# Minibinder designs against an IraD/Gp25-like domain protein

The starting design was a 65-residue minibinder that laid its first helix across the target, with a preceding loop and a second helix adding contacts on either side. The target was an IraD/Gp25-like domain-containing protein from an unclassified Candidatus Kentron, possibly just one domain of it.

Target sequence: MNAMSTAPPTGYDLSPNDWQPALDKGGVVEGVDDIDQCVRTILLTPKGADPHRPAFGSEIHDYVDWPPDRATPHLVRETVRALRAWEPRISEVDVVISHTMGHVTATIRWVPKGDVAARDTDVRLSQ

Starting binder sequence: PIEVPFQGPSGRIESVPVPVLPGTTREEFLWAYLAALMKKRHESDDPEEREDLWQAIQRVKELLQ

Folding the sequences together gives this model.
């Protein structure tokens, strides 16, 4: 019963513009929405949590409790590394870490390969 | 933090604050510098400043390869 990710994206779900069944809209899910979900999954999955792919995910969880000035460079590094390793459909990644009232949030600005328009994904890294 | 200066295509000399801790390695400094550049670019509404920061970001990413 312990699924590593609920309905994880696979190579099928990671292909831009691939047709797939839409569960809530009855249409085609666009590739950029799939990328957004994959970015969240990559960052929020600790390395080692998927026994079939122990290298999958990120090491951000090692640093979320560090003092903000010490944590930020490590959080940026691990986010950039994880996305470069596991999300090949993006060409640009900018990462901004926010420490507010004991919360750590990453704003990831990314650009799909072949596109110029940036998208933002906000991920809460800590509680 | 120290103010790290840079100059981009606009010709302006700009800077970002970078925390430097005791024992900081070259790689650790570069990641801290990259984080500061990305943060400032995210906050900027000035197209020239955004382009200057973009170019600085690419140079630092290249050094980290």
């Amino acid at each position: 019963m312990n699924a590593m990710s609920t309905a994880p994206p696979t190579g099928y779900d990671l292909s831009p513009n691939d047709w797939q069944p839409a569960l809530d809209k009855g249409g085609v899910v666009e590739g950029v929405d799939d990328i957004d979900q994959c970015v969240r999954t990559i960052l929020l999955t600790p390395k080692g949590a998927d026994p079939h792919r122990p290298a999958f995910g990120s090491e951000i969880h090692d640093y979320v409790d560090w003092p903000p000035d010490r944590a930020t460079p490590h959080l940026v590094r691990e986010t950039v590394r994880a996305l470069r390793a596991w999300e090949p459909r993006i060409s640009e990644v900018d990462v901004v870490i926010s420490h507010t009232m004991g919360h750590v949030t990453a704003t990831i600005r990314w650009v799909p390969k072949g596109d110029v328009a940036a998208r933002d994904t906000d991920v809460r890294l800590s509680q | 933090p120290i103010e790290v200066p840079f100059q981009g295509p606009s010709g302006r000399i700009e800077s970002v604050p970078v925390p430097v801790l005791p024992g900081t390695t070259r790689e650790e400094f570069l990641w801290a510098y990259l984080a500061a550049l990305m943060k400032k670019r995210h906050e900027s509404d000035d197209p020239e400043e955004r382009e200057d920061l973009w170019q600085a970001i690419q140079r630092v990413k290249e050094l980290l390869q």

At one end of the site, the binder's L21, E27, W31, A32 and A35 met a helical stretch of the target running from R70 to R81. At the other, its M38, K39, R41 and H42 lay along the target strand carrying D94, V95 and V96. From helix 2, binder W54 and K61 reached the same strand, while R50 sat near the target's R109.

All structures and effects described here were computed from predicted models of the interface, and none was measured. Each design was made by substitution in the running best and compared with it.

## 1. E27R

E27R appeared detrimental to predicted binding. Binder E27, in helix 1, had formed a salt bridge with target R81, and the variant could not be placed reliably on the target. Arginine would put a positive charge beside another, a plausible cause. The starting design remained the running best.

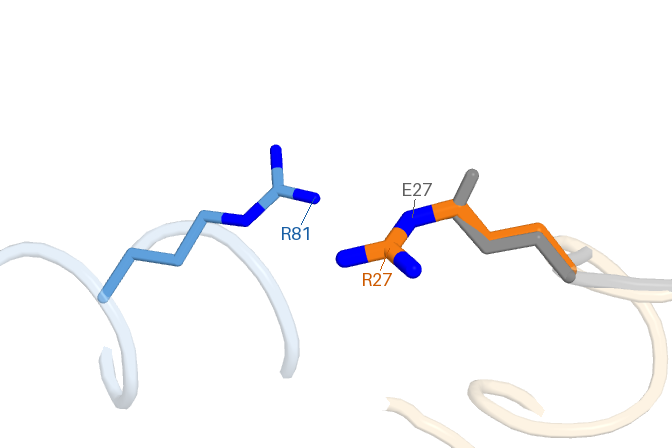
E27R laid onto the earlier pose near target R81, with the old side chain gray, the new one orange and target residues blue. Each close-up shows one of several predicted models, with close polar atoms joined by dashes; the text follows the consensus of the predictions, so the two can differ.

## 2. K39R + R41K

The K39R + R41K mutant was predicted to bind far more avidly than the running best. In helix 1, R39 kept the lysine's packing against target V96 and added a hydrogen bond to the backbone of I97. K41 preserved the salt bridge with target D94. Arginine's longer reach may explain the new bond, but the two substitutions could not be credited separately. Both were carried forward.

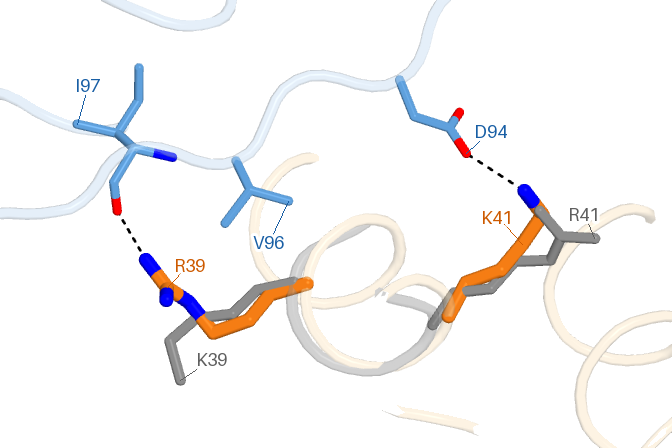
K39R + R41K with target D94, V96 and I97.

## 3. L21V + E27A

As far as predicted binding went, L21V + E27A was severely detrimental. The loop residue L21 had rested against target R70, and E27 had paired with R81. Valine is shorter than leucine and alanine carries no charge, so both contacts were probably compromised, though no dependable pose emerged to show it. The pair was dropped.

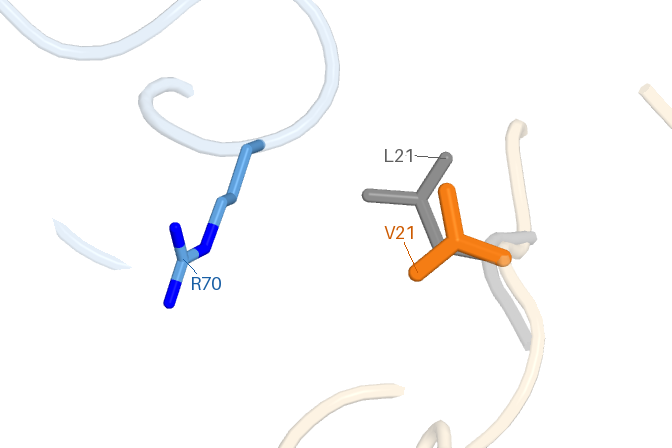
L21V laid onto the earlier pose beside target R70.

## 4. M38Q

M38Q appeared highly detrimental in the model and was not kept. Like the methionine, Q38 in helix 1 lay against target D94 and V95, and it added a hydrogen bond to the V95 backbone. The binder also shifted, and its K61 gained a salt bridge with D94. The new polar contacts may not have made up for losing methionine's flexible, nonpolar fit.

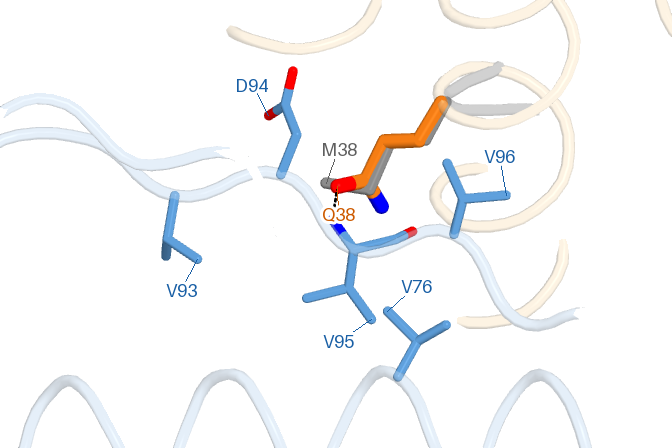
M38Q with target V76, V93, D94, V95 and V96, the old binder laid onto the new pose.

## 5. L21V

The L21V mutant was expected to bind much less avidly than the running best. Leucine had packed against target R70, whereas valine made no lasting contact with the target. This isolated one substitution from design 3 and suggested that the loop needed leucine's reach. L21 stayed.

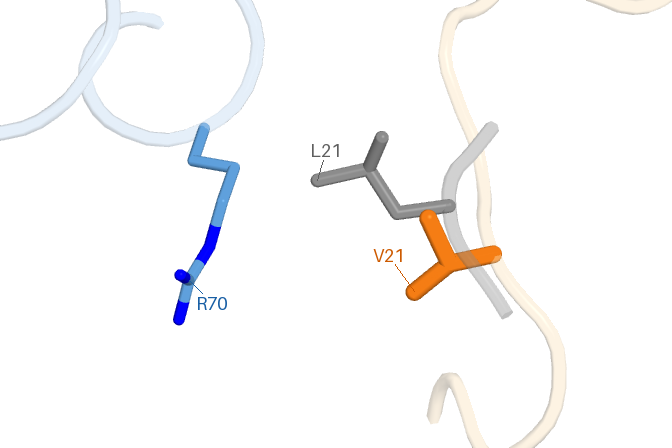
L21V beside target R70.

## 6. W31D + I57Y

For modelled binding, W31D + I57Y was a major setback, leaving no credible pose. W31 in helix 1 had covered target P73, V76, R77 and V80, while I57 in helix 2 only grazed D94. A small, charged aspartate would suit that largely nonpolar patch poorly, although the tyrosine's share of the loss was unknown. Neither was retained.

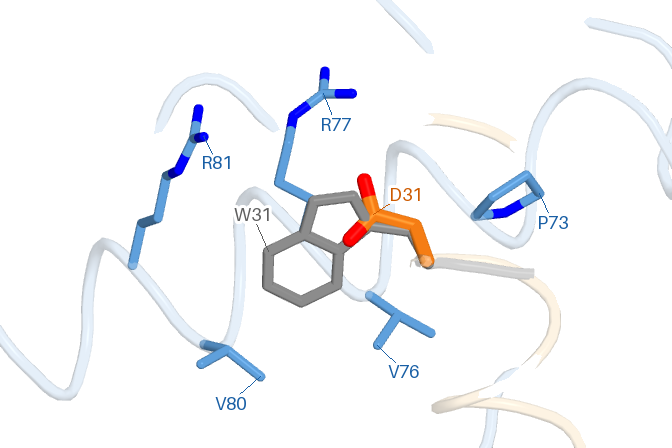
W31D laid onto the earlier pose among target P73, V76, R77, V80 and R81.

## 7. W31D + W54N

W31D + W54N appeared very damaging to predicted binding. Besides the ring at 31, it removed the helix 2 tryptophan that had hydrogen-bonded to target E92. The complex again could not be modelled with confidence. W31D was the common suspect in this design and the previous one, but it was never tested alone. The running best stood.

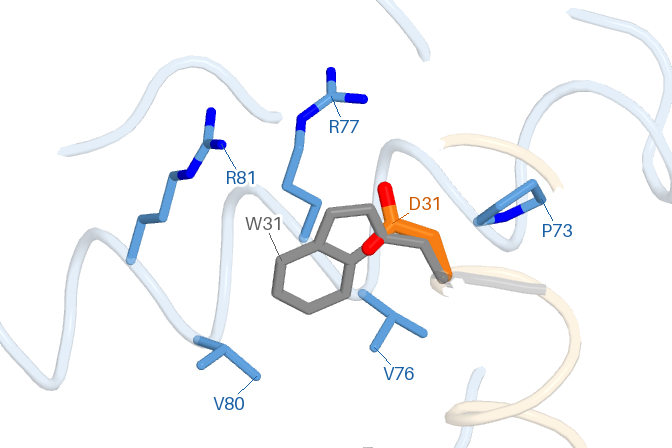
W31D on the earlier pose, with target P73, V76, R77, V80 and R81.

## 8. E27D + W31F

The E27D + W31F mutant was predicted to bind far less avidly, and its placement was uncertain. Both substitutions kept the chemical class but shrank the side chain. Aspartate may have fallen short of target R81, or phenylalanine may have covered too little of the patch from P73 to V80. Both were discarded.

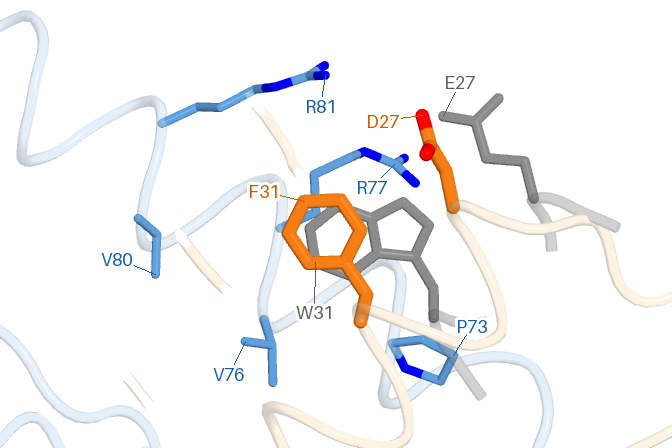
W31F + E27D with target P73, V76, R77, V80 and R81.

## 9. E27R + E28D

In terms of computed binding, E27R + E28D was strongly detrimental and gave no trustworthy pose. It reversed the charge facing target R81, as in design 1, and shortened the neighbouring glutamate that had leaned on target H74. Either could have loosened this end of helix 1, and both glutamates stayed.

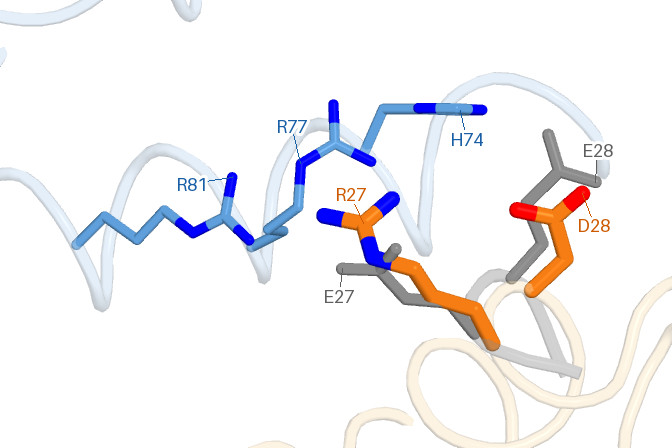
E27R + E28D laid onto the earlier pose near target H74, R77 and R81.

## 10. E27F + A32L

E27F + A32L appeared to weaken predicted binding greatly and was rejected. F27 found no stable partner in place of the salt bridge to target R81. L32 in helix 1 still touched target P73, as alanine had, but binder P19 lost its contact with D69. The missing charge pair could explain this, as could leucine's bulk nudging the loop away.

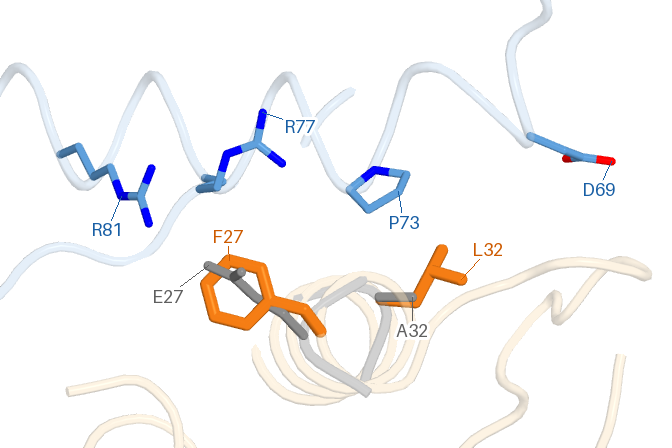
A32L + E27F with target D69, P73, R77 and R81.

## 11. H42F

The H42F mutant was expected to bind more avidly than the running best. Histidine at this helix 1 position had packed only against target V96, while phenylalanine also reached T107, R109 and D120. The larger, less polar ring probably buried more of the target's strand surface. H42F joined K39R and R41K in the running best.

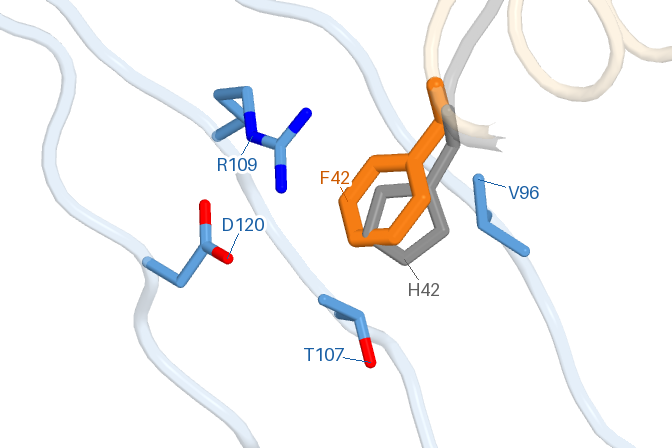
H42F with target V96, T107, R109 and D120.

## 12. R39H

Where predicted binding was concerned, R39H was detrimental. Histidine still lay against target V96 but lacked the hydrogen bond to the I97 backbone. This single substitution supported the idea that arginine's long reach mattered here, and R39 was kept.

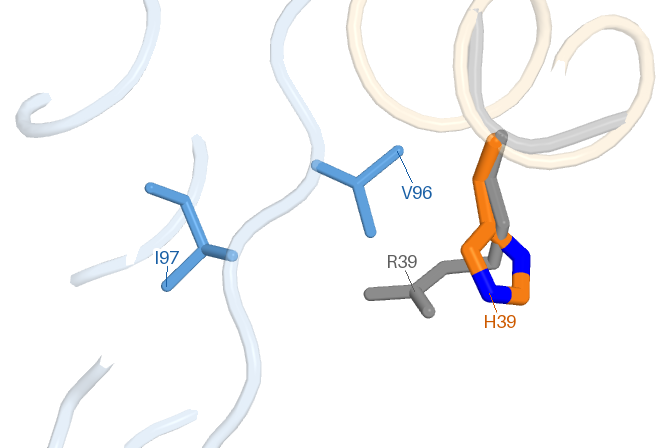
R39H with target V96 and I97.

## 13. M38I + K61E

M38I + K61E appeared sharply detrimental in the prediction. I38 still met target D94 and V95, and E61 in helix 2 formed a salt bridge with target R84 where lysine had only brushed V93. However, binder P19, W31 and R39 lost their packing against target D69, V80 and V96, respectively. Branched isoleucine may have seated the helix differently, or the new bridge may have pulled on it. Neither substitution was adopted.

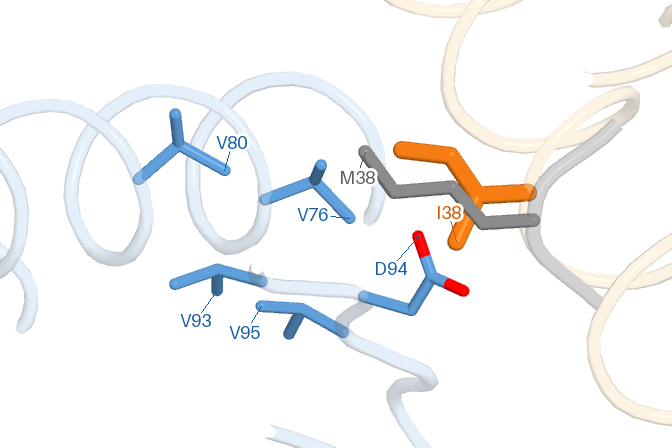
M38I with target V76, V80, V93, D94 and V95.

## 14. E28I + K41E

The E28I + K41E mutant was modelled to bind less avidly and was set aside. I28 packed against target P73 and H74 but gave up glutamate's hydrogen bond to H74. E41 replaced the salt bridge to target D94 with a close approach of like charges, presumably at a cost. Binder K61 gained salt bridges with target E92 and D94 and a hydrogen bond to the V93 backbone, while L21 left D69 and W54 lost its bond to E92.

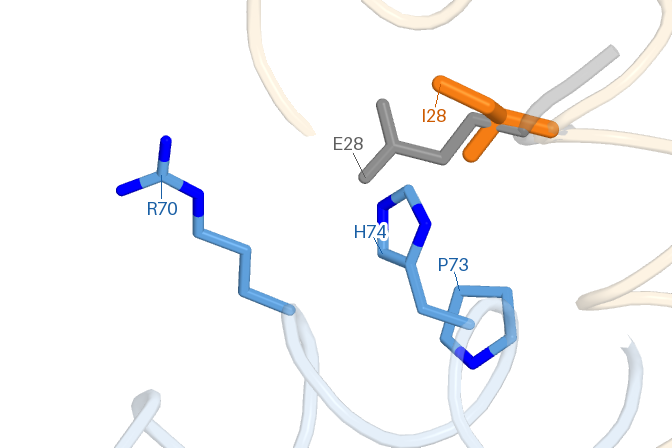
E28I with target R70, P73 and H74.

## 15. R50Q

As far as computed binding went, R50Q was essentially neutral. It removed a helix 2 positive charge near target R109, but glutamine made no persistent contact, and binder E28 lost its packing on H74. The repulsion may have been mild, or its relief offset by that loss. The running best kept R50.

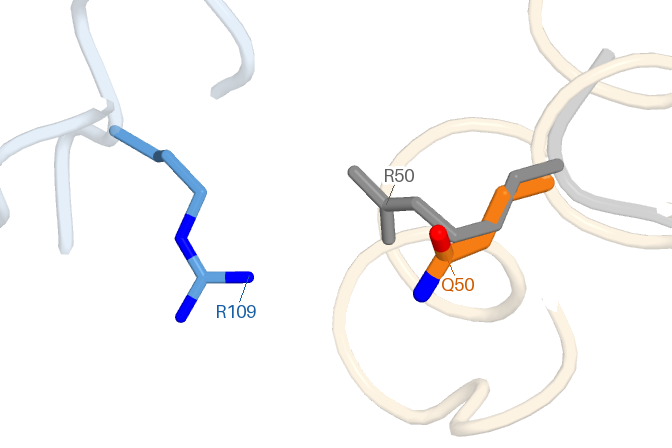
R50Q near target R109.

## 16. F42Y + I57K

F42Y + I57K appeared inconsequential for predicted binding. Y42 kept the ring's contacts with target V96, T107, R109 and D120 and added a hydrogen bond to D120. K57, where isoleucine had hardly reached D94, formed salt bridges with target E92 and D94 and a hydrogen bond to the V93 backbone. These additions did not explain the flat result, though polar groups do pay a price for leaving water. The running best was unchanged.

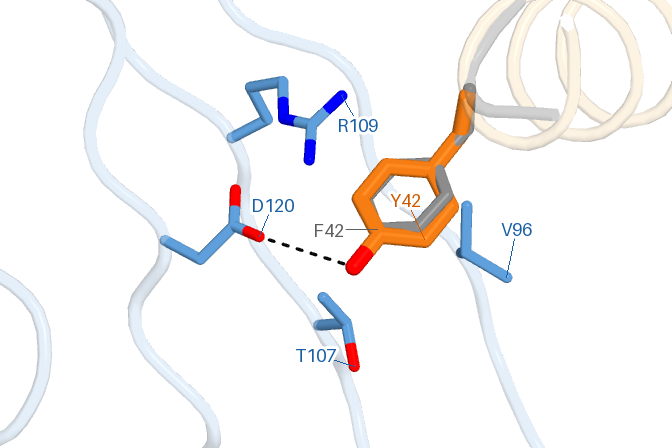
F42Y with target V96, T107, R109 and D120.

## 17. E28D + R39K

The E28D + R39K mutant was predicted to bind less avidly than the running best. D28 lost the hydrogen bond to target H74 and only skimmed P73, H74 and R77. K39 lost the bond to the I97 backbone and scarcely met V96, and binder L21 slipped off D69. Both shorter side chains kept their charge, suggesting that reach mattered at one or both positions. They were not carried forward.

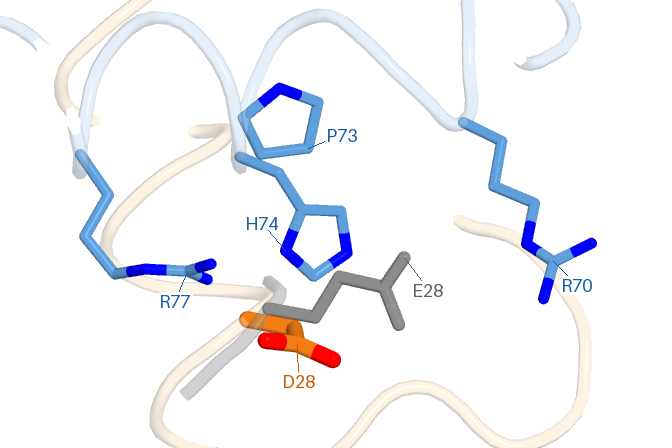
E28D with target R70, P73, H74 and R77.

## 18. R39Y + K61Q

For expected binding, R39Y + K61Q was heavily detrimental, and no reliable pose was found. Tyrosine replaced the arginine that had engaged target V96 and I97, while glutamine replaced a lysine with only a glancing contact to V93. Losing R39 seemed the likelier cause given design 12, although the pair was not separated. Both were dropped.

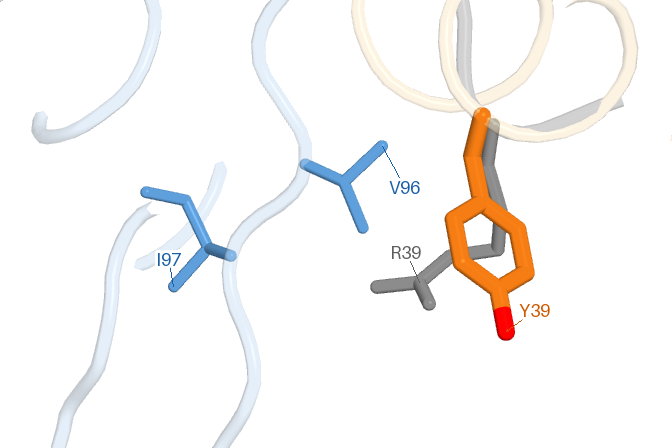
R39Y laid onto the earlier pose beside target V96 and I97.

## The resulting design and what the target favors

The overall best was design 11, carrying K39R + R41K + H42F. It had a confidently modelled interface and was predicted to bind far better than the start.

Final binder sequence: PIEVPFQGPSGRIESVPVPVLPGTTREEFLWAYLAALMRKKFESDDPEEREDLWQAIQRVKELLQ

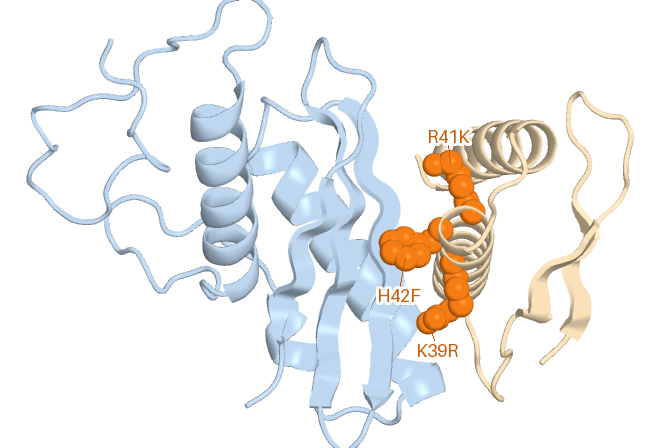
The final complex, with the target pale blue, the binder pale orange and the side chains that differ from the start as orange spheres.

Along the target's strands, the predictions favored binder M38 against D94 and V95, arginine at 39 to reach the I97 backbone, a positive residue at 41 facing D94, and phenylalanine at 42 over V96, T107, R109 and D120. Tyrosine at 42 was comparable when paired with I57K.

On the helical side, they favored binder L21 against target R70 and E27 opposite R81. They also supported keeping E28 beside H74 and W31 across P73, V76, R77 and V80, though those positions were only changed in pairs.

The models argued against shortening these side chains, replacing M38, or placing like charges against target R81 or D94. Extra hydrogen bonds and salt bridges did not guarantee better predicted binding, and new charge pairs from helix 2 never accompanied a gain.